The surface that the binder covered lay on two stretches of a small, largely helical protein, one near the start of the chain and one near its end. Together they offered a greasy patch edged with acidic side chains. The protein was a DUF2795 domain-containing protein from an Armatimonadota bacterium, and the stretch modelled may be only one domain of it. Everything below, structures and outcomes alike, was computed; nothing was measured in a laboratory.

Target sequence: MPEIDDLIVRVATFAEMFDYPSSKQDLLQMANEQQFPDDILNLLEELPNIHYTLETEVVEAIMEVISERAQA

The binder was a nanobody, a single antibody domain that meets its target mainly through three loops, CDR1, CDR2 and CDR3. Residues in both chains were numbered sequentially, not by an antibody scheme.

Starting nanobody sequence: QVQLQESGGGLVQAGGSLRLSCAKSGRTVVLYEYGWFRQAPGKEREFVAAINLVVGPTNYADSVKGRFTILRDKGMNTAYLQMNSLEPEDTAVYYCAAIAIYRIRYDTFDFWGQGTQVTVSS

Here is the predicted structure of the unmutated complex.
Amino acid sequence: MPEIDDLIVRVATFAEMFDYPSSKQDLLQMANEQQFPDDILNLLEELPNIHYTLETEVVEAIMEVISERAQA
Amino acid sequence: QVQLQESGGGLVQAGGSLRLSCAKSGRTVVLYEYGWFRQAPGKEREFVAAINLVVGPTNYADSVKGRFTILRDKGMNTAYLQMNSLEPEDTAVYYCAAIAIYRIRYDTFDFWGQGTQVTVSS
């Protein structure tokens, strides 16, 4: 799925830009301040409300959001 | 820094069931796909099943369709192979493999476990 693959690559790129560790709320604040694209912001809004310690945790959580939406 | 470890292998009678698990250790790499492969003595390694962790089909070798099911957990750290209606011909070392997201455009399994033996007796 080239569109999904491209989205995952973009998500990984943006996740590297955050400071860790961070709460969901702090990730959203940083993303808004840095004017992340609306599609990325919409995905971040769907993150579980937990504490994120590495960018890989954010990427995995977003991949799960994408997967759940595609299967619903 | 990523390691895959299989478990759940063993001896089972024909017609029986086993569930294999594959656990990812290490937190620095995000996986995109898990696969299961097997190798019987004197034979080439063959594909068994694969599951995409985001969006995409599960795939099965014809020899296992309807009998084996590949599954994964929510956290993307574990894949499973549910093996039902086992036959002596399923006897092999089973390997877990994975593709990382940084290899997404190459579509090659770069990470491999050490294998777990499955033996199906008559």

In the starting model, Arg27 in CDR1 paired with the target's Glu57 and lay against its Leu54. Val30, also in CDR1, nestled among the target's Thr56, Val59, Glu60 and Met63, while Tyr32 hydrogen-bonded to Asp5. From CDR2, Val54 sat against Ile8, Met63 and Ile66, and Val55 met Met1, Ile4 and Ala70. In CDR3, Ile101 touched Ile8 and Met63, Ile104 lay on Asp5, and Arg105 paired with Asp6. Framework residues Lys24 and Arg72 formed salt bridges with Glu60 and Glu64, and Met76 lay nearby.

The first design carried p.Leu53Gln in CDR2. Leu53 had only grazed the target's Ser67. The result was a predicted gain, and the mutation was kept. Gln53 now lay against the target's Met63, Tyr32 gained contact with Asp5 and Lys74 with Glu64, although Val55 let go of Ala70 and Ile101 of Met63. A polar but flexible side chain probably suited this edge position better than a purely greasy one.

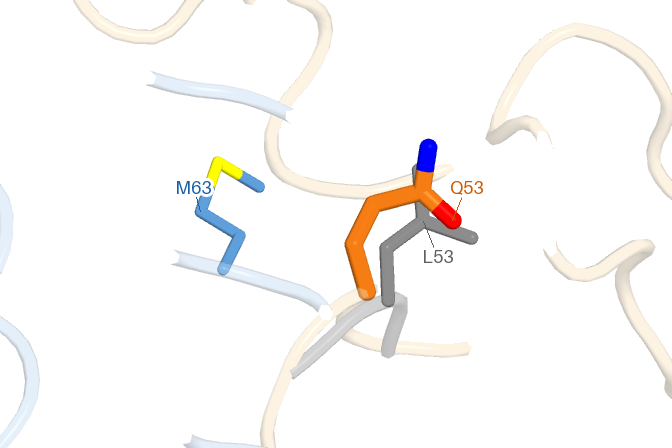
Close-up of p.Leu53Gln near the target's Met63, with the old side chain in gray, the new one in orange and the target's residue in blue. Each close-up shows one of several predicted models, with close polar atoms joined by dashes; the text counts only contacts that most of the models share.

The next design tested p.Ile101Trp in CDR3, where Ile101 rested on the target's Ile8. A large predicted loss followed, and the parent sequence stood. The model gave no dependable placement for Trp101, so its contacts could not be read. Tryptophan is much bulkier than isoleucine, and crowding was the likely problem.

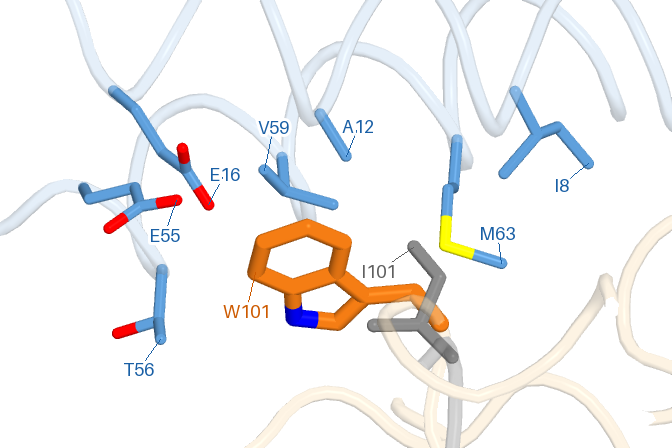
Close-up of p.Ile101Trp with the target's Ile8, Val59 and Met63 among the residues drawn.

In CDR1, p.Arg27Gly replaced a side chain that lay on the target's Leu54 and formed a salt bridge with Glu57; the backbone of Arg27 also hydrogen-bonded to Thr56. The design suffered a large predicted loss and was dropped. No trustworthy pose emerged for Gly27. Glycine has neither charge nor side chain, so it could not have replaced the pairing with Glu57.

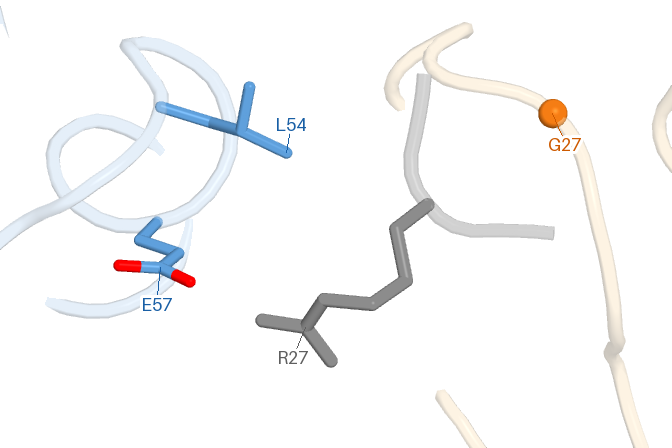
Close-up of p.Arg27Gly, laid onto the earlier design's pose, with the target's Leu54 and Glu57.

Attention moved to CDR2 with p.Val54Ala. Val54 was buried against the target's Ile4, Ile8, Met63 and Ile66, and its backbone hydrogen-bonded to Ser67. Here too the predicted loss was large, and the parent sequence was unchanged. The interface around Ala54 could not be modelled reliably. Alanine is smaller, and the likely cost was lost greasy contact.

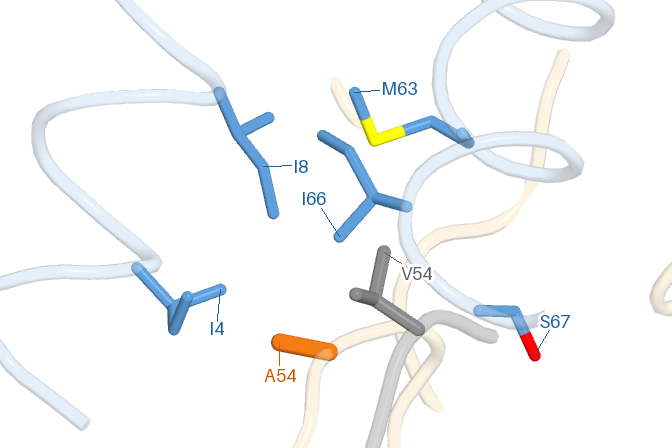
Close-up of p.Val54Ala with the target's Ile4, Ile8, Met63, Ile66 and Ser67.

The following design combined p.Thr28Gly and p.Val29Ala in CDR1 with p.Val54Ala in CDR2. Thr28 made slight contact with the target's Thr56, Val29 skimmed Thr56 and Glu60, and Val54 held the greasy contacts just described. Together they brought a large predicted loss, and none was kept. Again no new contacts could be trusted. Since p.Val54Ala had fared as badly alone, it may have accounted for much of this, but the shares of the CDR1 mutations remained unknown.

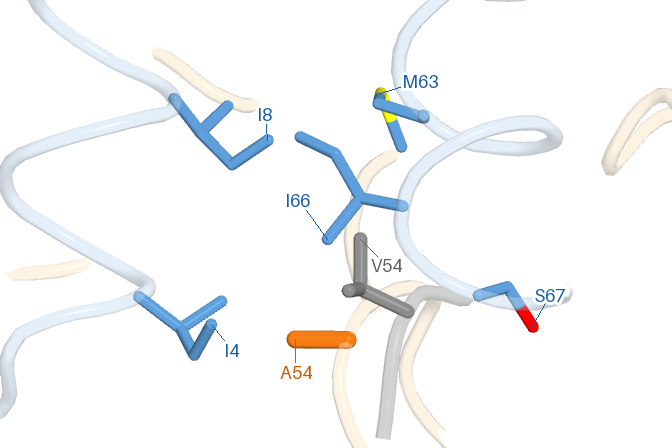
Close-up of p.Val54Ala from the combined design, laid onto the earlier design's pose, with the target's Ile4, Ile8, Met63, Ile66 and Ser67.

Another combination joined p.Val29Ala, p.Gln53Leu and p.Ile101Val. In the parent sequence, Val29 lightly met the target's Thr56 and Glu60, Gln53 lay on Met63, and Ile101 touched Ile8. The outcome was a predicted loss, and the parent sequence was retained. Ala29 kept the same light contacts and Val101 reached both Ile8 and Met63, but Leu53 fell back to grazing Ser67. Tyr32 also lost its packing against Asp5, Val54 its contact with Ile4, and Arg72 a hydrogen bond to Ser67. Undoing the polar change at position 53 may have contributed, though this design could not isolate it.

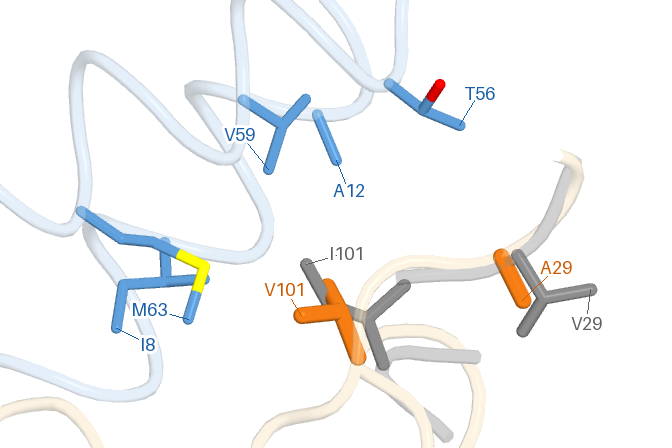
Close-up of p.Val29Ala and p.Ile101Val with the target's Ile8, Thr56, Val59 and Met63 among the residues drawn.

p.Leu31Tyr in CDR1 was then paired with p.Arg105Lys in CDR3. Leu31 sat at the fringe of the target's Met63, and Arg105 made only light contact with Asp6 and Val9. The pair brought a large predicted loss and went no further. Neither new side chain could be placed with confidence. Lysine keeps arginine's positive charge, so a change of charge could not explain the result, and the two mutations could not be told apart.

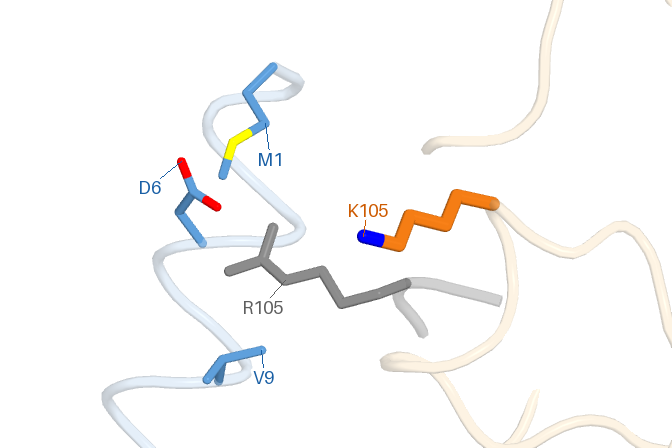
Close-up of p.Arg105Lys, laid onto the earlier design's pose, with the target's Met1, Asp6 and Val9.

The next pair was p.Arg27Ala in CDR1 and p.Ile104Leu in CDR3. Arg27 still held the target's Leu54, Thr56 and Glu57 as before, while Ile104 touched Asp5 and Ile8. The predicted loss was large, leaving the parent sequence in place. Ala27 kept the backbone hydrogen bond to Thr56 but lost the contact with Leu54 and the salt bridge with Glu57. Leu104 kept Asp5 but not Ile8, and Val55 lost Ile4. The missing arginine side chain was a plausible cause, but not a proven one, because position 104 had changed too.

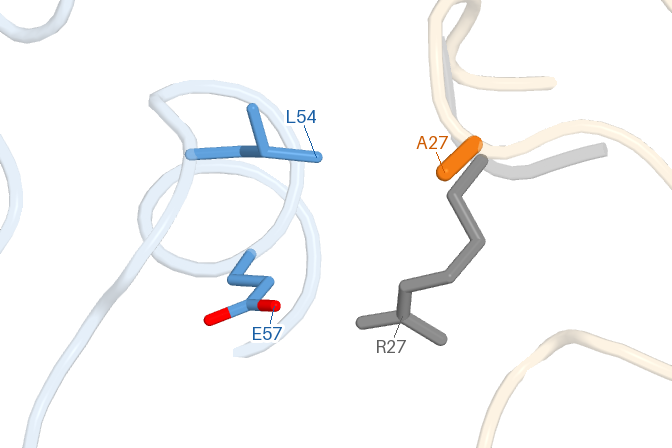
Close-up of p.Arg27Ala with the target's Leu54 and Glu57.

p.Val30Phe tested the CDR1 residue set among the target's Thr56, Val59, Glu60 and Met63. It produced a large predicted loss and was not carried forward. The position of Phe30 could not be modelled reliably. Phenylalanine is greasy like valine but considerably larger, so size was the likelier fault.

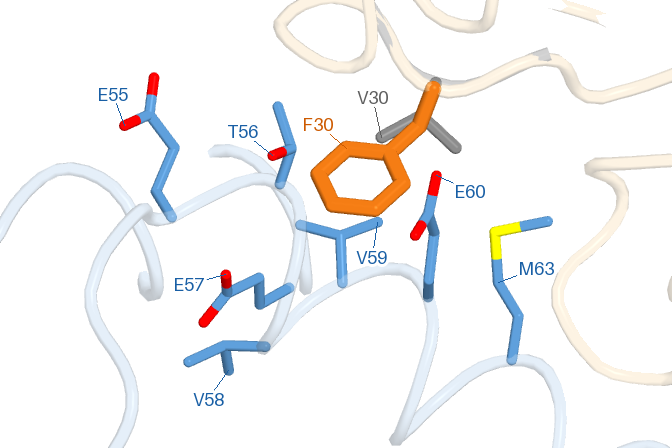
Close-up of p.Val30Phe, laid onto the earlier design's pose, with the target's Thr56, Val59, Glu60 and Met63 among the residues drawn.

With p.Tyr32Val, the mutated CDR1 residue was one that hydrogen-bonded to the target's Asp5 and also lay against Asp5 and Ile8. A large predicted loss resulted, and Tyr32 stayed. Val32 turned up against Met63 instead, while Val54 gained contact with Ser67 and Tyr102 a hydrogen bond to Glu16. These did not make up for the change, perhaps because valine's side chain cannot hydrogen-bond to Asp5.

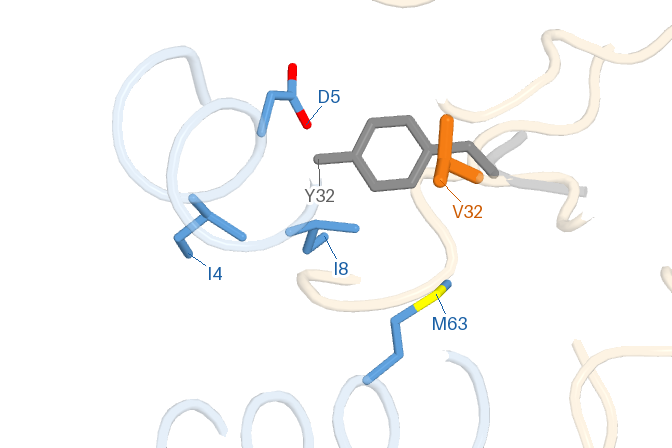
Close-up of p.Tyr32Val with the target's Ile4, Asp5, Ile8 and Met63.

p.Arg27His returned to the CDR1 arginine that joined the target's Leu54, Thr56 and Glu57. This was a predicted loss, though not one of the large ones, and the parent sequence held. His27 kept its place on Leu54 and the backbone hydrogen bond to Thr56, but the salt bridge with Glu57 was gone. Histidine is often uncharged near neutral pH, which makes it a weaker partner for an acid.

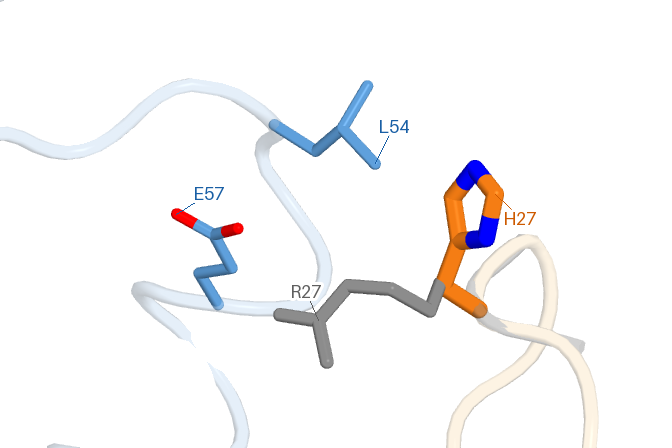
Close-up of p.Arg27His with the target's Leu54 and Glu57.

At the buried CDR2 position, p.Val54Thr replaced the valine that faced the target's Ile4, Ile8, Met63 and Ile66. The predicted loss was large, and valine was retained. No reliable contacts could be described for Thr54. Threonine is close to valine in size but carries a hydroxyl group, so polarity in greasy surroundings was the probable difficulty.

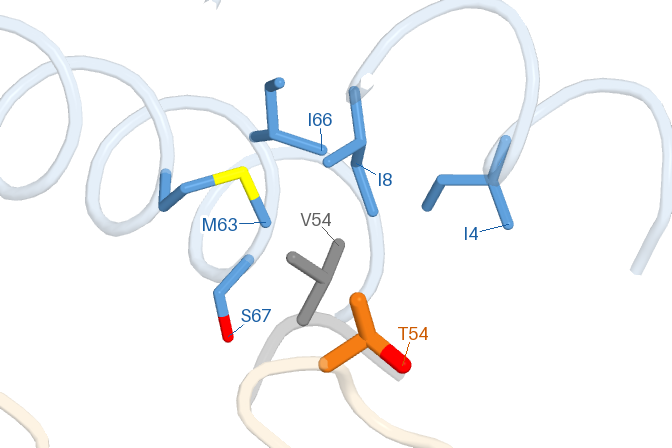
Close-up of p.Val54Thr with the target's Ile4, Ile8, Met63, Ile66 and Ser67.

One residue along, p.Val55Phe enlarged a side chain that had touched the target's Ile4. The design showed a predicted loss and was set aside. Phe55 reached both Met1 and Ile4, and Tyr32 gained Met63, yet Val54 lost Ile4 and Ile8. The larger ring may have gained its own contacts at its neighbor's expense.

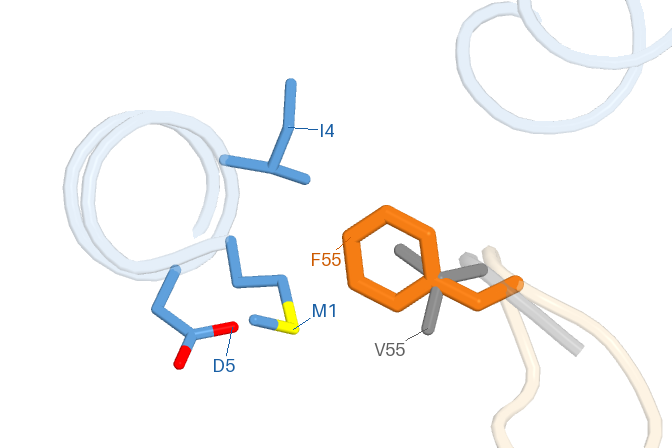
Close-up of p.Val55Phe with the target's Met1, Ile4 and Asp5.

p.Thr28Asp altered a CDR1 residue that only skimmed the target's Thr56. There was neither a clear predicted gain nor a clear loss, and the parent sequence was left as it was. Asp28 made the same slight contact. With so little touching the target here, even a new negative charge seemed to matter little.

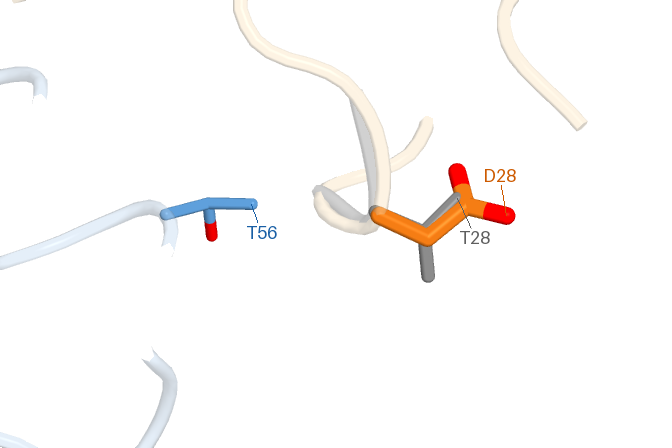
Close-up of p.Thr28Asp with the target's Thr56.

p.Leu31Val in CDR1 was next combined with p.Ile101Val in CDR3. Leu31 lay at the margin of the target's Met63, and Ile101 sat on Ile8. The pair gave a predicted gain, and both mutations entered the parent sequence. Val31 still made only slight contact with Met63, whereas Val101 met Ile8, Val59 and Met63, and Ile104 gained Val9. A slightly smaller greasy side chain at 101 may have fitted better, but the pair was not separated.

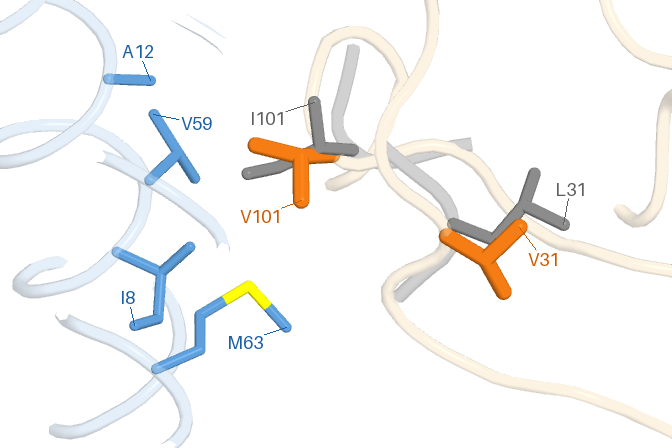
Close-up of p.Leu31Val and p.Ile101Val with the target's Ile8, Ala12, Val59 and Met63.

A further CDR3 design joined p.Tyr102Ser, p.Arg105Tyr and p.Tyr106Ser. Arg105 formed a salt bridge with the target's Asp6, while Tyr102 and Tyr106 had no lasting contact with the target. This brought a predicted gain, and all the mutations were kept. Tyr105 hydrogen-bonded to Asp6 and also lay on Val9; the new serines still touched nothing steadily. Tyrosine can serve a polar and a greasy neighbor at once, a likely advantage, although the serines' effects were not isolated.

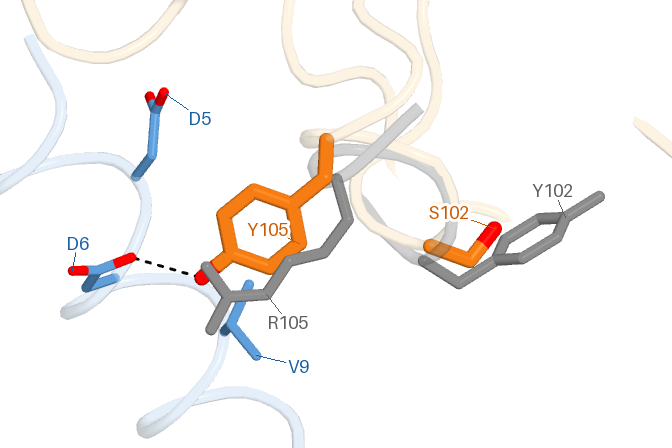
Close-up of p.Arg105Tyr and p.Tyr102Ser with the target's Asp5, Asp6 and Val9.

That last design was the best overall, a large predicted gain over the starting nanobody. It combined p.Leu31Val, p.Leu53Gln, p.Ile101Val, p.Tyr102Ser, p.Arg105Tyr and p.Tyr106Ser.

Final nanobody sequence: QVQLQESGGGLVQAGGSLRLSCAKSGRTVVVYEYGWFRQAPGKEREFVAAINQVVGPTNYADSVKGRFTILRDKGMNTAYLQMNSLEPEDTAVYYCAAIAVSRIYSDTFDFWGQGTQVTVSS

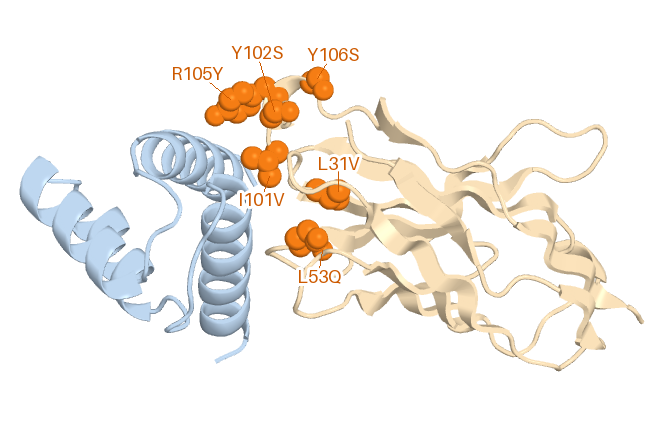
The whole final complex, with the target in pale blue, the binder in pale orange and the side chains that differ from the start shown as orange spheres.

Taken together, the predictions favored a binder that filled the target's greasy patch with compact side chains and met its acidic rim with basic or hydrogen-bonding ones. At 27, arginine was preferred: glycine and histidine each cost predicted affinity, and alanine did so alongside another mutation. Tyrosine at 32 served Asp5 and Ile8, and valine was a poor substitute.

At 54, valine was favored over both the smaller alanine and the polar threonine. Positions 30 and 55 also favored valine over phenylalanine, the only replacement tried at either. At 101, tryptophan was best avoided; valine appeared in one gain and one loss, both in combinations, so its own worth stayed open. Glutamine at 53 was favored on its own evidence. Tyrosine at 105 looked promising against Asp6 and Val9, but only as part of a group.

Some positions taught less. Position 28 tolerated aspartate, while 29, 31 and 104 changed only in company. Lys24, Arg72 and Met76 were never mutated, but in the final model the two basic residues still paired with Glu60 and Glu64, which made them sensible to keep. The main things to avoid were oversized side chains in the tight greasy spots, polar ones at 54, and the loss of arginine's charge opposite Glu57.